The site on Pcc1, a transcription factor from Agaricomycotina, poses a mixed chemical problem: acidic, basic, amide and hydrophobic side chains lie close together, many of them on loops. An antibody Fv has to fit this surface while paying for every polar group it takes out of water.

Target sequence: MSGWHSVTIKVPFASSKHALIAKQVIDVDRELQPQAVKRELSVDGNNLIASFDTLTVRLARLTVNAFLENVDLVVRTIEGFGEDAEKPPVRSQS

Starting Fv: VH: QITLKESGPTLVKPTQTLTLTCTVSGFSLTDHAVNWIRQPPGKALEWLGVILPDDDKHYNAAFMSRLTITKDNSKNQVVLTMNNMDPVDTATYYCARDLTERGGYGFAYWGQGTLVTVSS VL: DIQMTQSPSSLSASVGDRVTITCKASQDIRRYFAWYQQKPGKAPKLLIYDRYKRATGVPDRFSGSGYGTDFTFTISSLQPEDIATYFCQQNYDVPYTFGQGTKLEIK

Co-folded model of the target and the binder:
């Protein structure tokens, strides 16, 4: 695609199961500008792969940031589920 | 309920400037792009351009030299301006919004369209 | 620009028939493909997006398939209200482009 901006992000998880859960959870979010943002999610081993093509650099920043916020939420949810339910979740910084 | 409605003149003389307004309801122009698409009588649809929520614009290169798209978020209005109209520009002009579902690549919401005739 | 070529240009069929329309893209457009229905004097209506997904309220007799350059639209059992012109569209790259249309009539 001529003139589009491409970004690929690789997010490692502890297992392919965790990467697949993350993909399934993040796949349900809405694409606010589907004609101007093309996002593809896949799992390769323990890694979640996110590919973005956007019409503008500004859209690339916005959609990548939204994706990373969703990844952070999923990671915190997986960590909270794996820890004692009585302990408060530890905030991850990205 | 999501709606779009085109308004403006229906008759334009050659060389004049066309100005059409798309008034939207049921969604915010700060959240969704709006596209302009036209259809000459009996012919295929032609995509003219898009204005994005952040005010970035993309035009079909065939029209780029005479086409401007602007918007006023507070008035829910998107404005198409096309200079130097010619009889071949006679068409029904639509504004349209995309589908917001993941993998939803298509124009799900259309205005009713307005026929613009360019003649002397 | 990516050209979208439909076949056939017009089609006549009986109620209950299976109808197939094809669309060929001039280059690989992957999954970024849609089908529209347009009745006279009306705006286009999105029927199929992402090659095979039905838009809300679209009956299950309408289906689509394909990937890359060759795409197919099918009406499994033609109904009288399906009289319309059908357009394919690529949304892979700007300018987004449409097929020339297939006019469907009932015998």
């Amino acid at each position: 695609m001529s003139g589009w901006h491409s970004v690929t992000i690789k997010v490692p998880f502890a297992s392919s199961k965790h990467a697949l859960i993350a993909k399934q959870v993040i796949d349900v979010d809405r694409e606010l500008q589907p004609q101007a943002v093309k996002r593809e999610l896949s799992v390769d081993g323990n890694n979640l792969i996110a590919s973005f093509d956007t019409l503008t650099v500004r859209l690339a920043r916005l959609t990548v940031n939204a994706f990373l916020e969703n990844v952070d939420l999923v990671v915190r949810t997986i960590e909270g589920f794996g820890e004692d339910a009585e302990k408060p979740p530890v905030r991850s910084q990205s | 309920q999501i709606t779009l409605k085109e308004s403006g003149p229906t008759l334009v003389k050659p060389t004049q400037t066309l100005t059409l307004t798309c008034t939207v309801s049921g969604f915010s122009l700060t959240d969704h792009a709006v596209n302009w698409i036209r259809q000459p009588p009996g012919k295929a649809l032609e995509w003219l351009g898009v204005i994005l929520p952040d005010d970035d614009k993309h035009y079909n290169a065939a029209f780029m030299s005479r086409l401007t798209i602007t918007k006023d978020n507070s008035k829910n209005q998107v404005v198409l301006t096309m200079n130097n109209m010619d009889p071949v520009d006679t068409a029904t002009y639509y504004c349209a919004r995309d589908l917001t579902e993941r993998g939803g690549y298509g124009f799900a919401y259309w205005g009713q369209g307005t026929l613009v005739t360019v003649s002397s | 620009d990516i050209q979208m070529t439909q076949s056939p240009s017009s089609l006549s069929a009986s109620v209950g028939d299976r109808v197939t329309i094809t669309c060929k893209a001039s280059q690989d457009i992957r999954r970024y493909f849609a089908w529209y229905q347009q009745k006279p004097g009306k705006a286009p209506k999105l029927l199929i997006y992402d090659r095979y997904k039905r838009a809300t309220g679209v009956p299950d007799r309408f289906s689509g398939s394909g990937y890359g350059t060759d795409f197919t639209f099918t009406i499994s059992s033609l109904q009288p209200e399906d009289i319309a012109t059908y357009f394919c569209q690529q949304n892979y790259d700007v300018p987004y482009t449409f097929g020339q249309g297939t006019k469907l009539e009932i015998k």

All structures and binding outcomes here are computed predictions, and none comes from an experiment. Numbering is sequential along each chain. Binder residues are marked heavy or light, and unmarked residues belong to the target. Each step edits the current lead, initially the starting Fv.

## Step 1: heavy G104L

Would dropping heavy G104L from the panel mean missing a better binder?

Prediction: No, modelled binding declines. Heavy Gly104 in CDR-H3 only grazes Pro34, and the leucine variant has no reliable pose. The loop may need glycine's small size or backbone freedom.

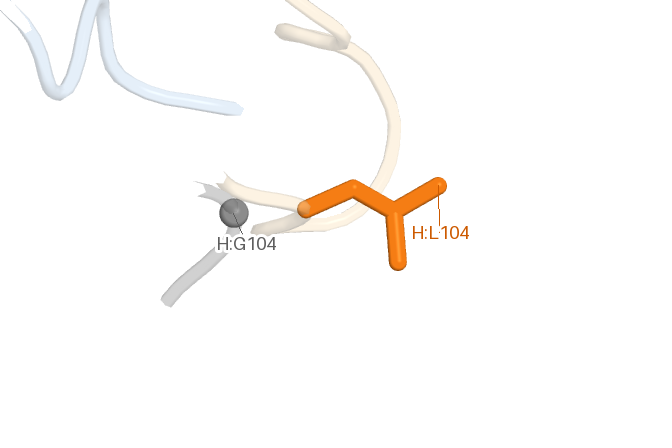
Heavy G104L has no target residue near enough to draw; close-ups show the old side chain in gray, the new in orange and target residues in blue. In every panel, a dashed line is a polar contact in that particular model; the description keeps to bonds found in a majority of the models.

## Step 2: heavy R102A

Relative to the current lead, is heavy R102A a tighter or a looser binder?

Prediction: Neither, computed affinity is similar, so the lead stays. Heavy Arg102 in CDR-H3 hydrogen-bonds to the Asp29 backbone and lies against Glu31 in a salt bridge. Alanine makes no lasting contact. The loss may be offset by relieved repulsion from nearby Arg39 and a new salt bridge between light Arg30 and Asp53.

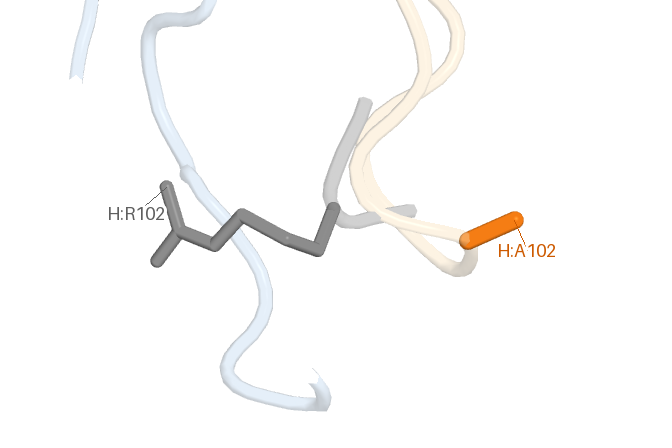
Heavy R102A, with the old binder laid onto the new pose and no target residue within drawing range.

## Step 3: heavy R102Y

Would the Fv bind better or worse after heavy R102Y?

Prediction: Far worse. Tyrosine cannot form the Glu31 salt bridge, and no dependable pose emerges. Since alanine is tolerated, the rigid, bulky ring is a likelier cause than the missing charge.

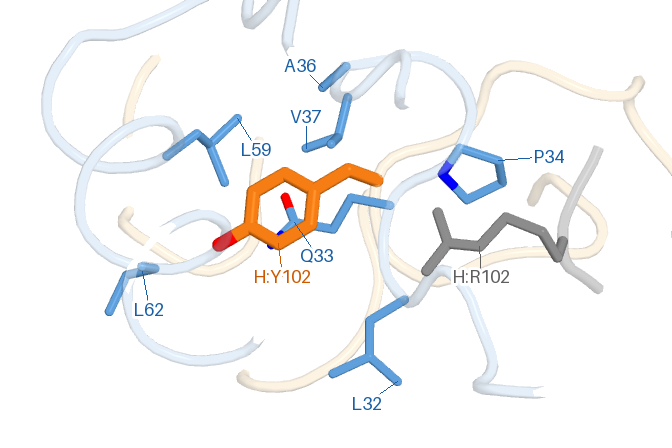
Heavy R102Y laid onto the earlier pose, with target Leu32, Gln33, Pro34, Ala36, Val37, Leu59 and Leu62.

## Step 4: heavy G106I

Would leaving out heavy G106I cost us a better binder?

Prediction: No, expected binding falls sharply. Heavy Gly106 in CDR-H3 brushes Gln35, and the isoleucine variant cannot be placed with confidence. A branched side chain may crowd this spot or distort the loop.

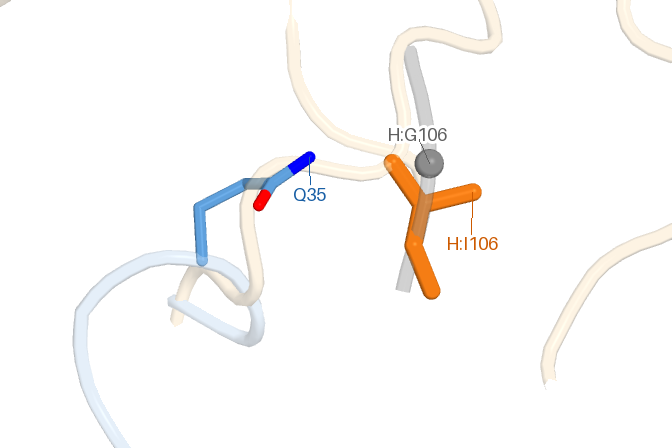
Heavy G106I laid onto the earlier pose, beside target Gln35.

## Step 5: heavy P53Y

Is heavy P53Y tighter or looser than the current lead?

Prediction: Neither, and the edit is not kept. Heavy Pro53 in CDR-H2 rests against Gln33. Tyrosine retains that contact and reaches Leu59 and Leu62, while heavy Asp31 gains a backbone hydrogen bond to Gln33. The contacts do not explain why this brings no benefit.

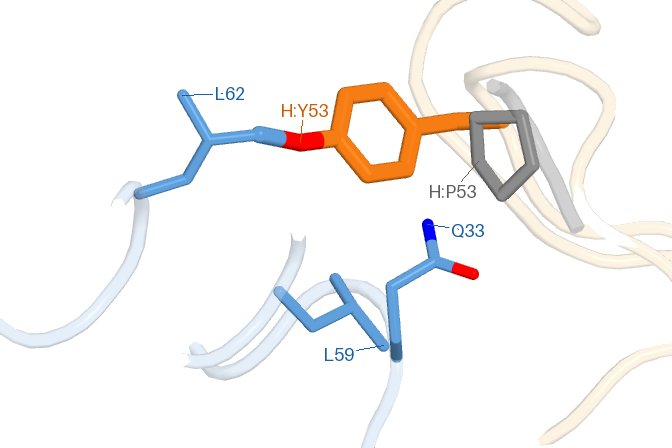
Heavy P53Y with target Gln33, Leu59 and Leu62.

## Step 6: heavy G104K

Would binding be better or worse after heavy G104K?

Prediction: Worse, apparently. Glycine's faint contact with Pro34 gives way to an uncertain pose. Both charged lysine and nonpolar leucine fare worse here, suggesting that glycine itself matters.

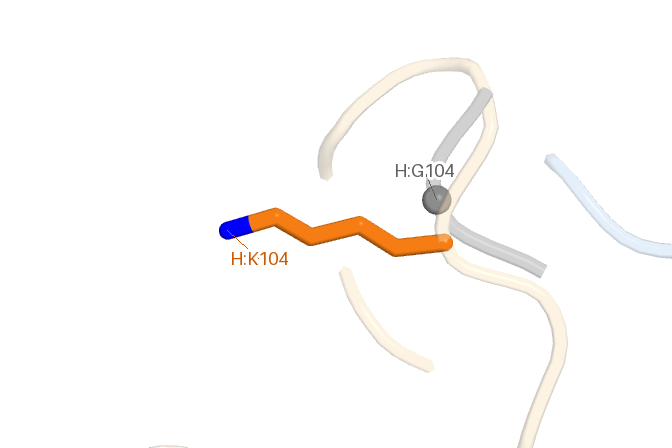
Heavy G104K, with no target residue close enough to draw.

## Step 7: heavy L52T

If we drop heavy L52T, do we miss a better binder?

Prediction: No, computed binding weakens. Heavy Leu52 in CDR-H2 lightly touches Gln33, Ala36, Thr56 and Leu59, whereas the threonine variant has no trustworthy pose. Leucine may fill a space that the shorter, more polar threonine leaves open.

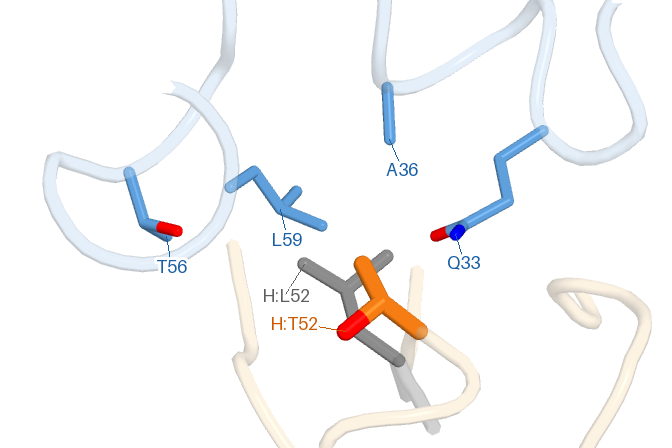
Heavy L52T with target Gln33, Ala36, Thr56 and Leu59.

## Step 8: light Y32D

Does light Y32D make a tighter or a looser binder than the current lead?

Prediction: Looser. Light Tyr32 in CDR-L1 lies against Lys38 and hydrogen-bonds to Glu40, both on a target strand. With aspartate the pose is unresolved. It probably sacrifices the ring's packing and brings a negative charge near Glu40.

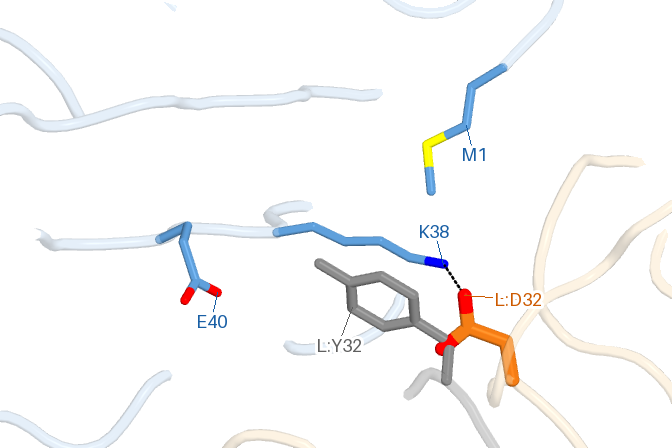
Light Y32D with target Met1, Lys38 and Glu40.

## Step 9: heavy Y105I and light Y92Q

Would the Fv bind better or worse with both heavy Y105I and light Y92Q?

Prediction: Neither, it should be similar, and the lead stands. Heavy Tyr105 in CDR-H3 leans on Pro34, which isoleucine only skims. Light Tyr92 in CDR-L3 meets Met1, whereas glutamine just brushes Trp4 and Lys38. Light Arg30 gains a salt bridge with Asp53, which may compensate. The effects of the two edits cannot be separated.

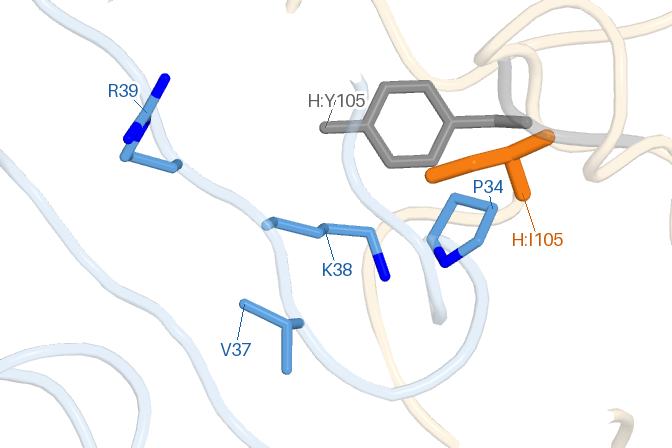
Heavy Y105I with target Pro34, Val37, Lys38 and Arg39.

## Step 10: heavy G106K

Would a panel without heavy G106K lack a better binder?

Prediction: No, modelled binding is far weaker. Glycine sits at the edge of Gln35, and lysine yields no credible pose. Together with the isoleucine result, this points to limited room or a backbone shape that needs glycine.

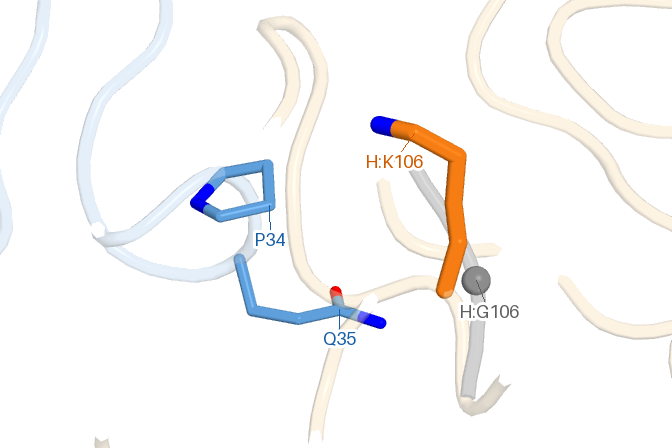
Heavy G106K laid onto the earlier pose, with target Pro34 and Gln35.

## Step 11: light Y32W

Against the current lead, is light Y32W tighter or looser?

Prediction: Much looser. The variant has no reliable pose. Tryptophan is still aromatic, but it lacks the hydroxyl that can bond to Glu40 and may be too large to sit against Lys38. Tyrosine seems to supply both the fit and the polar group.

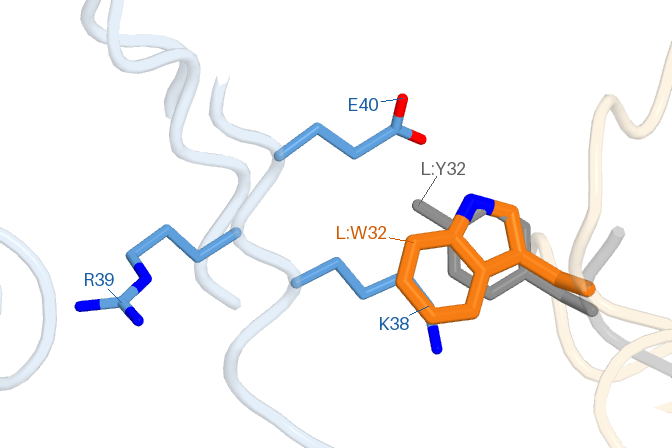
Light Y32W with target Lys38, Arg39 and Glu40.

## Step 12: heavy T100N

Does binding get better or worse after heavy T100N?

Prediction: Neither, so threonine stays. Heavy Thr100 in CDR-H3 hydrogen-bonds to target Arg30 and pairs backbone to backbone with Glu31. Asparagine keeps the first bond and trades the second for packing against Leu32, while light Arg31 loses its salt bridge with Glu40. These changes appear to balance.

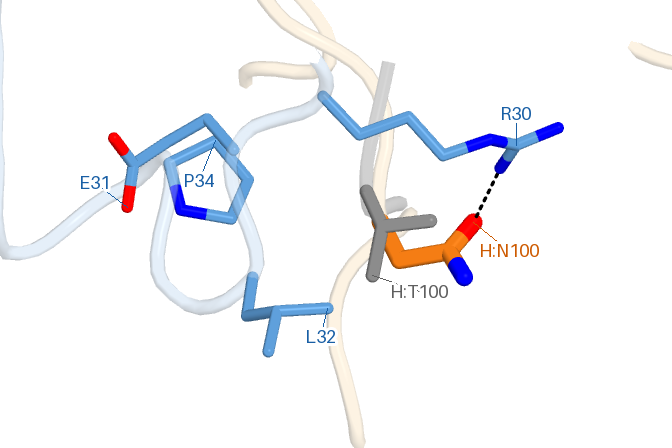
Heavy T100N with target Arg30, Glu31, Leu32 and Pro34.

## Step 13: heavy D54E and heavy D98V

Would dropping the variant with heavy D54E and heavy D98V mean missing a better binder?

Prediction: Yes, it is expected to bind better and becomes the current lead. In CDR-H2, heavy Glu54 keeps aspartate's salt bridge with Arg58 but not its packing. In CDR-H3, heavy Val98 sits against Pro34 and Gln35, as aspartate does.

Heavy Asn35 gains a hydrogen bond to Gln35, and light Arg30 replaces light Arg31 as the salt-bridge partner of Glu40. Packing is lost between heavy Phe107 and Gln35, and between light Val94 and Leu55. Valine may avoid the cost of burying a charge against neutral residues, but neither edit can be credited alone.

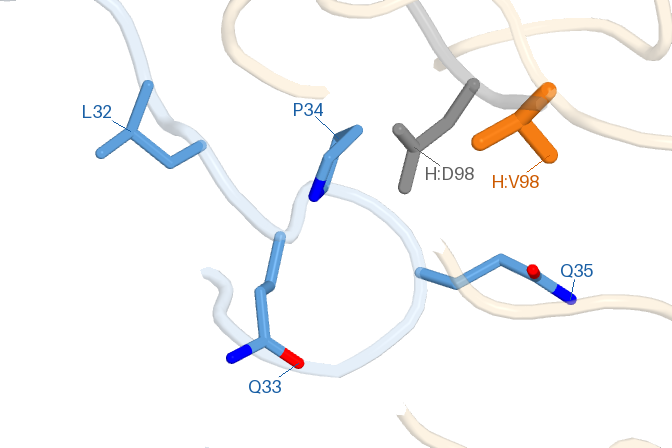
Heavy D98V with target Leu32, Gln33, Pro34 and Gln35.

## Step 14: light V94L

Relative to the current lead, is light V94L tighter or looser?

Prediction: Tighter, and it is carried forward. Light Val94 in CDR-L3 now only grazes Trp4. The longer leucine reaches Leu55, and this restored hydrophobic contact plausibly explains the gain. Elsewhere, heavy Arg102 settles against Asp29, and light Tyr96 loses its hydrogen bond to the Gln35 backbone.

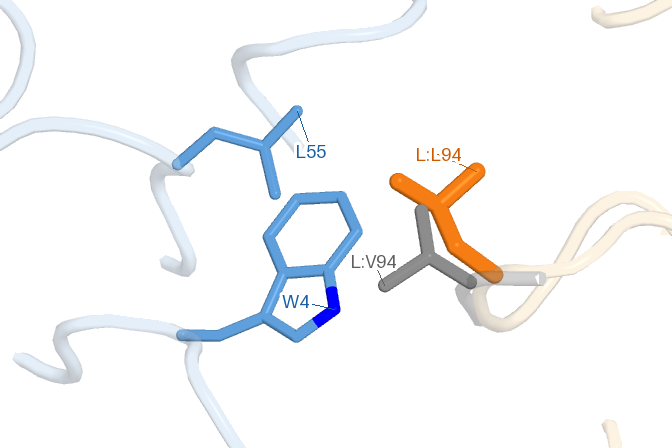
Light V94L with target Trp4 and Leu55.

## Step 15: heavy H58F

Would the current lead bind better or worse after heavy H58F?

Prediction: Better, so the edit is kept. Both rings at this CDR-H2 position rest on Leu55, but nonpolar phenylalanine probably suits that neighbor better than histidine. Heavy Thr100 also gains packing against Leu32. The improvement comes despite lost salt bridges (heavy Glu54 with Arg58, light Arg30 with Asp53) and lost packing between heavy Arg102 and Asp29.

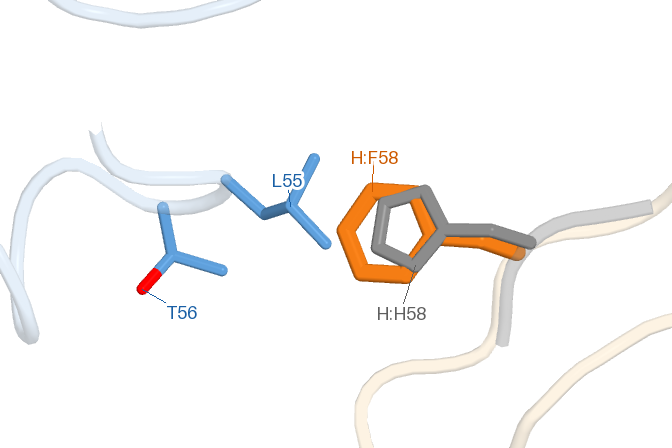
Heavy H58F with target Leu55 and Thr56.

## Step 16: heavy V98A

Would omitting heavy V98A cost us a better binder?

Prediction: No, computed binding is about the same, and valine stays. Heavy Val98 contacts Pro34 and Gln35, while alanine reaches only Gln35. Heavy Glu54 regains its salt bridge with Arg58. Either valine's extra bulk matters little or that bridge makes up for it.

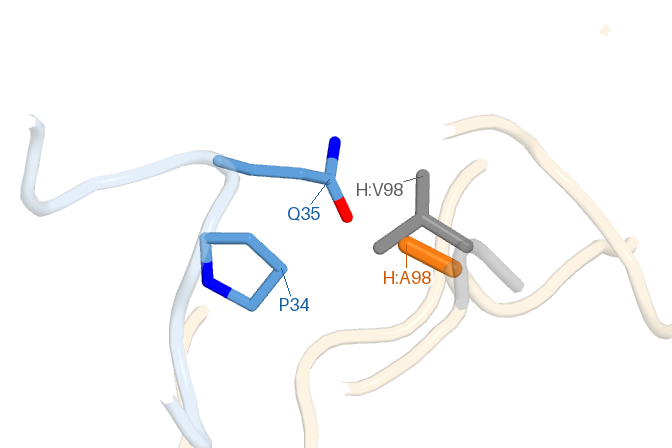
Heavy V98A with target Pro34 and Gln35.

## What the predictions favor

The best design comes from step 15 and carries heavy D54E, heavy H58F, heavy D98V and light V94L. It is predicted to bind far better than the start, with moderate confidence in the modelled interface.

Final Fv: VH: QITLKESGPTLVKPTQTLTLTCTVSGFSLTDHAVNWIRQPPGKALEWLGVILPEDDKFYNAAFMSRLTITKDNSKNQVVLTMNNMDPVDTATYYCARVLTERGGYGFAYWGQGTLVTVSS VL: DIQMTQSPSSLSASVGDRVTITCKASQDIRRYFAWYQQKPGKAPKLLIYDRYKRATGVPDRFSGSGYGTDFTFTISSLQPEDIATYFCQQNYDLPYTFGQGTKLEIK

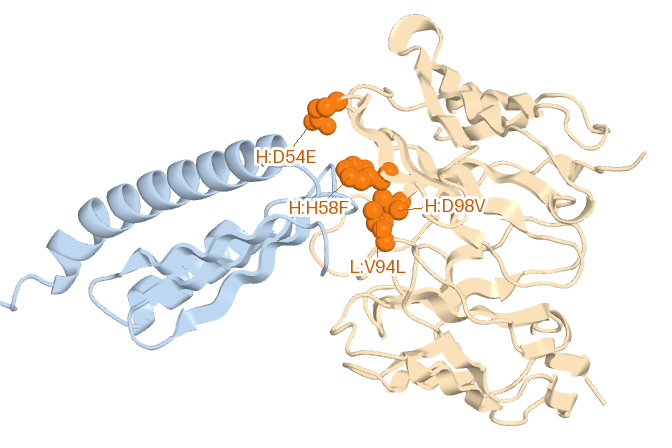
The whole final complex, with the target pale blue, the binder pale orange and side chains that differ from the start as orange spheres.

The predictions favor hydrophobic side chains around Leu55: phenylalanine at heavy 58 and leucine at light 94. A small nonpolar residue at heavy 98 appears to suit Pro34 and Gln35, although that gain is seen only alongside heavy D54E. On the charged strand, light Tyr32 is preferred against Lys38 and Glu40, with light Arg30 supplying a salt bridge. Heavy Thr100 and heavy Arg102 make polar contacts with the loop from Asp29 to Glu31, though asparagine and alanine, respectively, serve about as well.

The predictions also favor keeping heavy Leu52 and the glycines at heavy 104 and 106, however sparse their contacts. They argue against large side chains at those glycines, threonine at heavy 52, tyrosine at heavy 102, and aspartate or tryptophan at light 32.